The site on E3 ubiquitin-protein ligase SIAH1-like isoform X1, from Diorhabda, posed a problem of mixed chemistry. Hydrophobic side chains lay among charged and polar ones, so a partner had to cover the former without stripping water from the latter and leaving them unpaired. The candidate was a helical minibinder of 81 residues. All structures and outcomes described here were computed predictions, and none was checked by experiment.

Target sequence: MVSRSNMENSLEKMLLEELSCPACYNYMSPPINQCQEGHSICHECFNQVKICPTCRGKKSESCRNYSLEAIYRVLNIPCRNQFLGCDFISTGAYINNHQKYCWFRKNKCPFYNYDNCHWEDSMNNLKDHLTREHSNNFYQKERQKFVSQNFKKIKGYHYIFAIMFAHGVYFRLTWEVQEPGGLTRWAVQYMGDPAEAELYSYKLEINKFIESKHSLVPLTYISTCEVKPEKGKFENHRCFYIHKYQLDEYCSSKGDLHYKITIYSSESTDGLSDPIKEFEQKLKQRKNNALAVIKEED

Starting binder: MSDEEIIERILELAKNMKSRSDLEEAAQILAEIKRDPEFKERFLRELDEQGEEVIRAFYRYRREGNRYGRRLLALLLRQLD

Initially, binder helices 3 and 4 gathered hydrophobic side chains around target I276, F279 and L283, with salt bridges nearby. Each design was compared with the template, meaning the best binder up to that point.

## Design 1: L73Y

L73Y weakened predicted binding. In helix 4, the leucine had nestled against target P275, I276 and F279, whereas the tyrosine mutant could not be placed reliably. A larger ring with a polar hydroxyl probably suited this hydrophobic patch poorly. Leucine stayed.

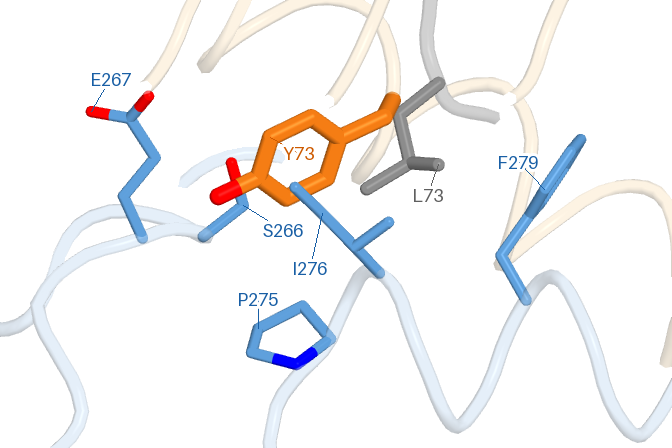
L73Y is shown with the old side chain in gray, the new one in orange, and target residues including P275, I276 and F279 in blue. Each close-up shows one of several predicted models, with close polar atoms joined by dashes; the text counts only contacts that most of the models share.

## Design 2: R20A

Once R20A was made, the binder was expected to grip the target about as tightly as the template did. The helix 2 arginine had only grazed target H98, and alanine found no lasting contact as the pose shifted. Apparently there was little to lose in this template, which was retained.

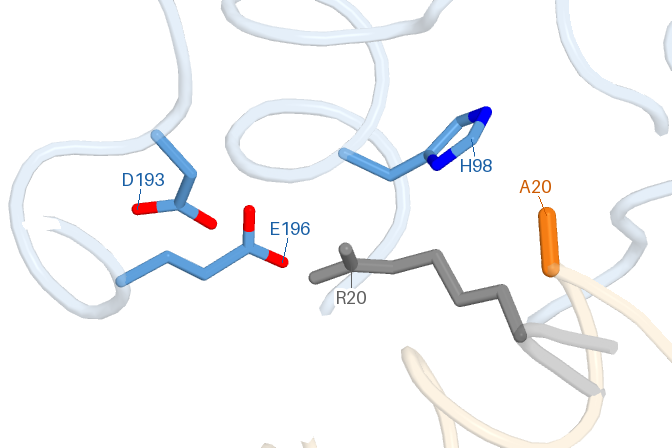
R20A is shown beside target H98, D193 and E196.

## Design 3: E24Q

The E24Q mutant looked like an improvement in the predictions. Glutamate, in helix 2, had scarcely reached target F88. In a shifted pose, glutamine hydrogen-bonded to the backbone of target N97 and H98 and to the H98 side chain, while resting against H98 and D193. Binder M1, R20 and S21 also gained contacts with target Y94, W103 and F88, respectively.

An amide can donate hydrogen bonds that a carboxylate cannot, and losing the negative charge plausibly eased the approach to D193. This design became the template.

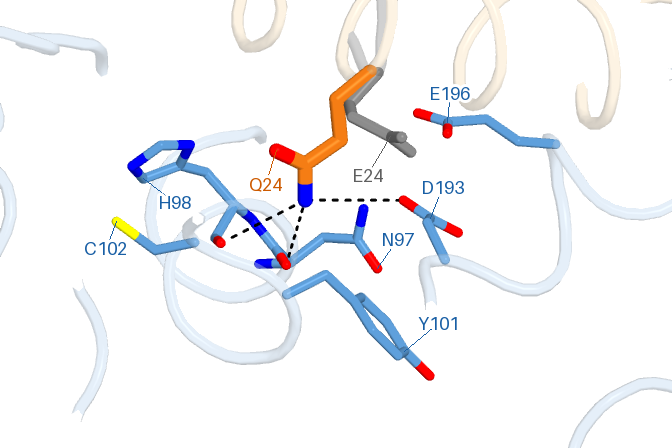
E24Q is shown near target N97, H98 and D193, with the old binder superimposed on the new pose.

## Design 4: Q28S

With Q28S, the binder was computed to bind more weakly than the template. The helix 2 glutamine had lain against target N97 and hydrogen-bonded to it, but serine merely brushed Y94, N97 and D193. Serine was probably too short, and a new contact between binder L77 and target K282 did not compensate. Glutamine was kept.

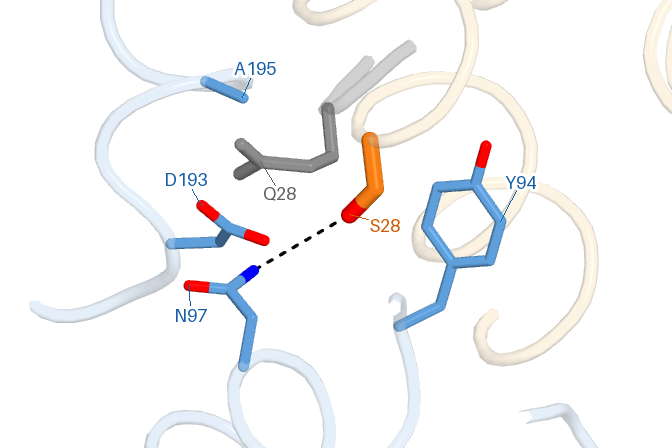
Q28S is shown with target Y94, N97 and D193.

## Design 5: I55V

I55V greatly weakened predicted binding. Isoleucine in helix 3 had pressed against target F279 and E280; with valine, no dependable arrangement of the complex emerged. The one carbon removed may have been needed for close packing, although the contacts alone did not explain so large a loss. The template stood.

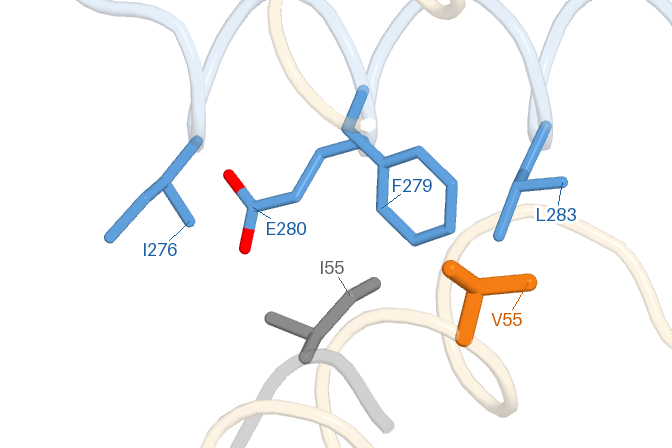
I55V is shown near target F279 and E280, with the mutant superimposed on the earlier pose.

## Design 6: R78K

Once R78K was made, the modelled binder gripped the target more tightly than the template did. Arginine in helix 4 had leaned on target E198 and hydrogen-bonded to its backbone, and lysine kept only the packing. Meanwhile, target Y94 lost binder M1 but gained a contact with Q28 and a hydrogen bond from E32.

Lysine preserved a positive charge beside the acidic E198, but the local contacts did not explain the gain, which may have arisen around Y94. The mutation was carried forward with E24Q.

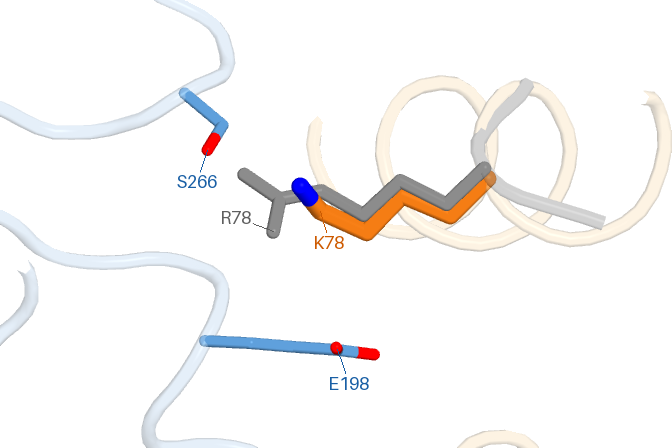
R78K is shown beside target E198 and S266.

## Design 7: Y59R

The Y59R mutant looked like a large step forward in predicted binding. The helix 3 tyrosine had rested on target I276 and hydrogen-bonded to E280. Arginine kept the I276 contact and formed a salt bridge with E280, although binder Q28 parted from target Y94.

Arginine seemed to match both kinds of surface, offering a hydrocarbon stem to the isoleucine and a charged tip to the glutamate. Y59R joined the template.

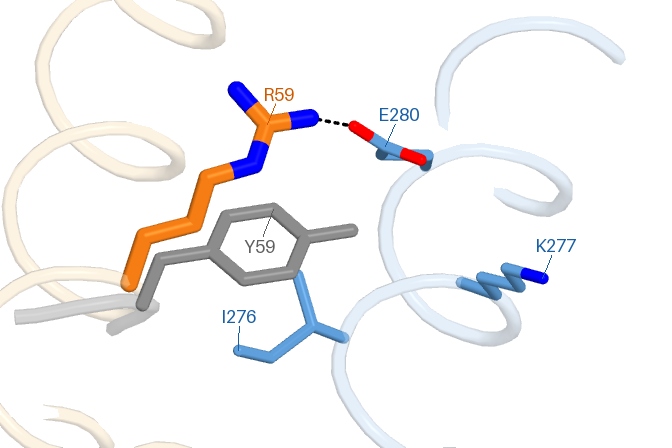
Y59R is shown with target I276, K277 and E280.

## Design 8: L77I

With L77I, the binder was predicted to bind about as strongly as the template. Both isomers reached from helix 4 to target P275, E278, F279 and K282, suggesting that this spot tolerated either branching pattern. Leucine remained.

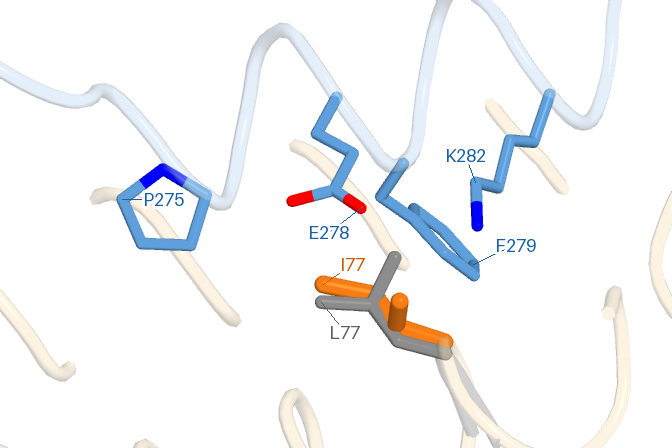
L77I is shown among target P275, E278, F279 and K282.

## Design 9: K78Y

K78Y sharply weakened computed binding. Tyrosine still lay against target E198, as lysine had, so no lost contact accounted for the result. One possible reason was that this helix 4 position benefited from a flexible, positive side chain near the glutamate, which both arginine and lysine had supplied. Lysine was kept.

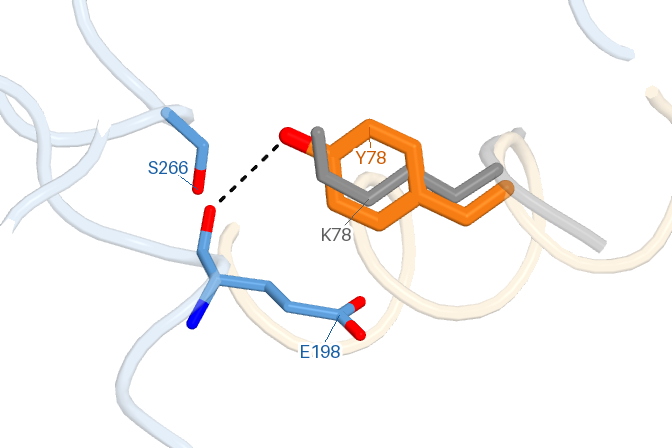
K78Y is shown beside target E198 and S266.

## Design 10: R20I

Once R20I was made, the binder was expected to hold the target far more loosely than the template did. By now, this helix 2 arginine lay against target W103 and hydrogen-bonded to the G168 backbone. Isoleucine met target E196 instead, and the pose moved. Binder R67 gained a salt bridge to E196, but S21 left target F88 and Q24 lost its hydrogen bonds to target H98.

The contrast with the neutral R20A suggested that arginine had acquired a role as the interface changed, though isoleucine's branched shape may also have interfered. Arginine stayed.

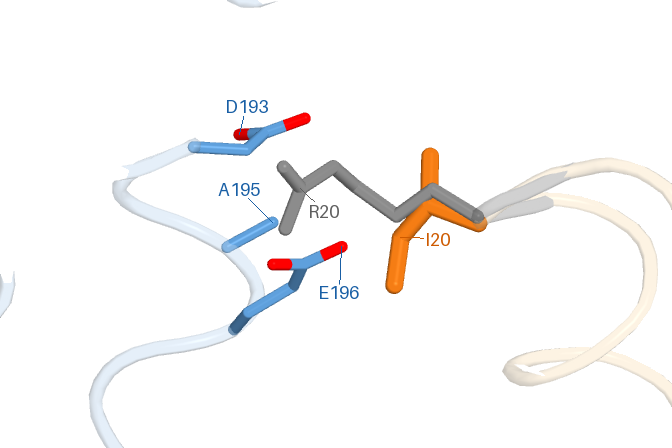
R20I is shown near target D193, A195 and E196, with the old binder superimposed on the new pose.

## Design 11: Q24Y

The Q24Y mutant looked like a long step backward in the predictions. Glutamine in helix 2 had been hydrogen-bonding to target D193 and to the backbone and side chain of H98. Tyrosine instead bonded to N97 and lay against F88 and D193. Binder R20, E25 and R67 lost their respective contacts with target W103, F88 and H167, while K78 gained a hydrogen bond to the target E198 backbone.

Since glutamine outperformed both glutamate and tyrosine, a slender, neutral amide appeared to fit this polar site best. It was retained.

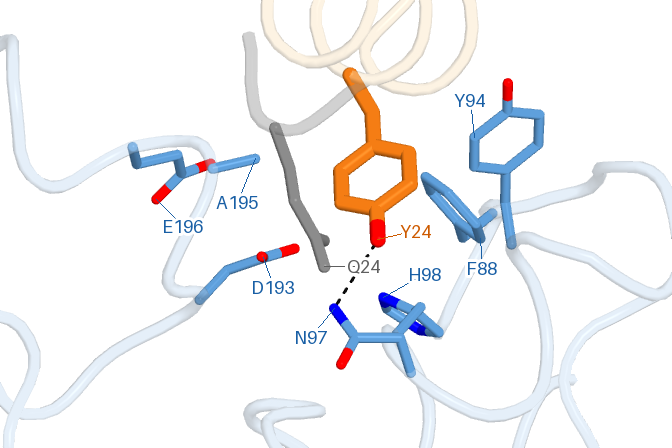
Q24Y is shown with target F88, N97, H98 and D193.

## Design 12: A27K

With A27K, the binder was predicted to bind far more weakly than the template. Alanine in helix 2 had sat against target A195, and the lysine mutant yielded no trustworthy pose. Two facing methyl groups probably left little room for a long, charged chain. The mutation was discarded.

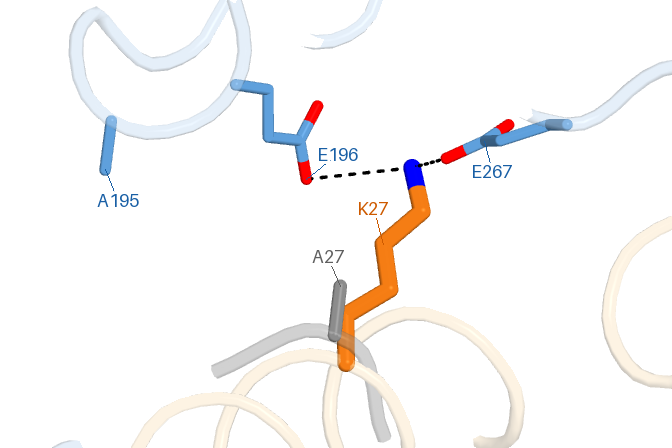
A27K is shown near target A195, E196 and E267.

## Design 13: R71E

R71E severely weakened modelled binding. The helix 4 arginine had fitted among target H167, L199, Y200 and E267, hydrogen-bonding to Y200 and the H167 backbone and forming a salt bridge with E267. Glutamate retained only L199.

Binder R70 took up a bridge to E267, and Q28 exchanged its hydrogen bond to target D193 for contact with Y94. These changes apparently could not offset the lost donors and the likely repulsion from E267. Arginine remained.

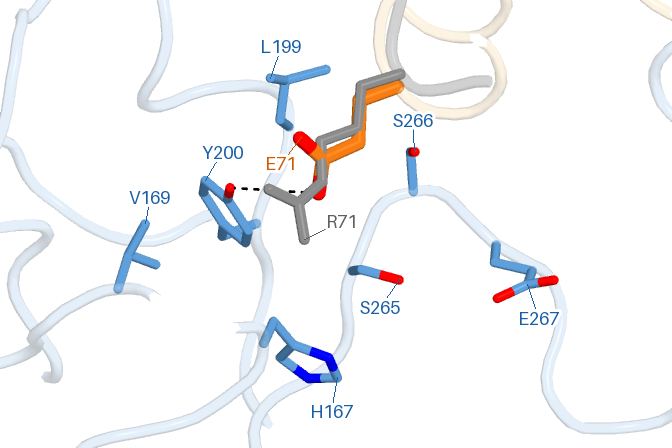
R71E is shown among target H167, L199, Y200 and E267.

## Design 14: L75K

Once L75K was made, the predicted grip was much looser than the template's. Leucine in helix 4 had covered target E198 and L199, but the mutant had no reliable placement. Any attraction to E198 was probably outweighed by poorer packing and the cost of burying a charge. The template was unchanged.

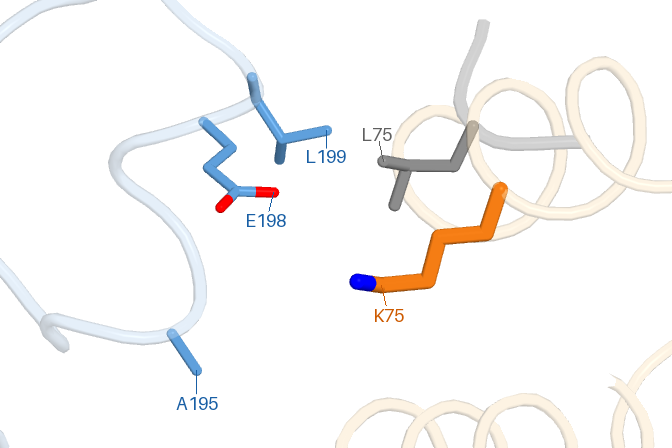
L75K is shown beside target A195, E198 and L199.

## What the target favored

The best design was E24Q+Y59R+R78K, predicted to bind far better than the starting binder and to form a confidently modelled interface.

Final binder: MSDEEIIERILELAKNMKSRSDLQEAAQILAEIKRDPEFKERFLRELDEQGEEVIRAFRRYRREGNRYGRRLLALLLKQLD

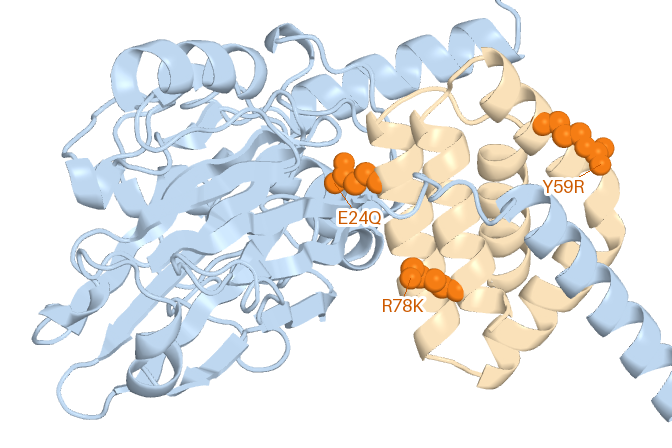
The whole final complex is shown with the target in pale blue, the binder in pale orange and the side chains of E24Q+Y59R+R78K as orange spheres.

The predictions favored aliphatic packing around target F279, with isoleucine at binder position 55, leucine at 73 and either at 77. Binder F58, L76 and L80 shared this patch but were never varied. A small residue at 27 suited target A195, and a hydrophobic leucine at 75 suited the surface of E198 and L199.

Around these contacts, the predictions favored positive side chains facing target acids: R59 at E280, R71 at E267 and K78 at E198. The polar surface of target N97, H98 and D193 was best served by glutamines at binder positions 24 and 28, accompanied in the final pose by R20 reaching target W103 and G168. The changes to avoid were tyrosine at 24, 73 or 78, shorter side chains at 28 or 55, isoleucine at 20, negative charge at 24 or 71, and lysine in the packing positions 27 and 75.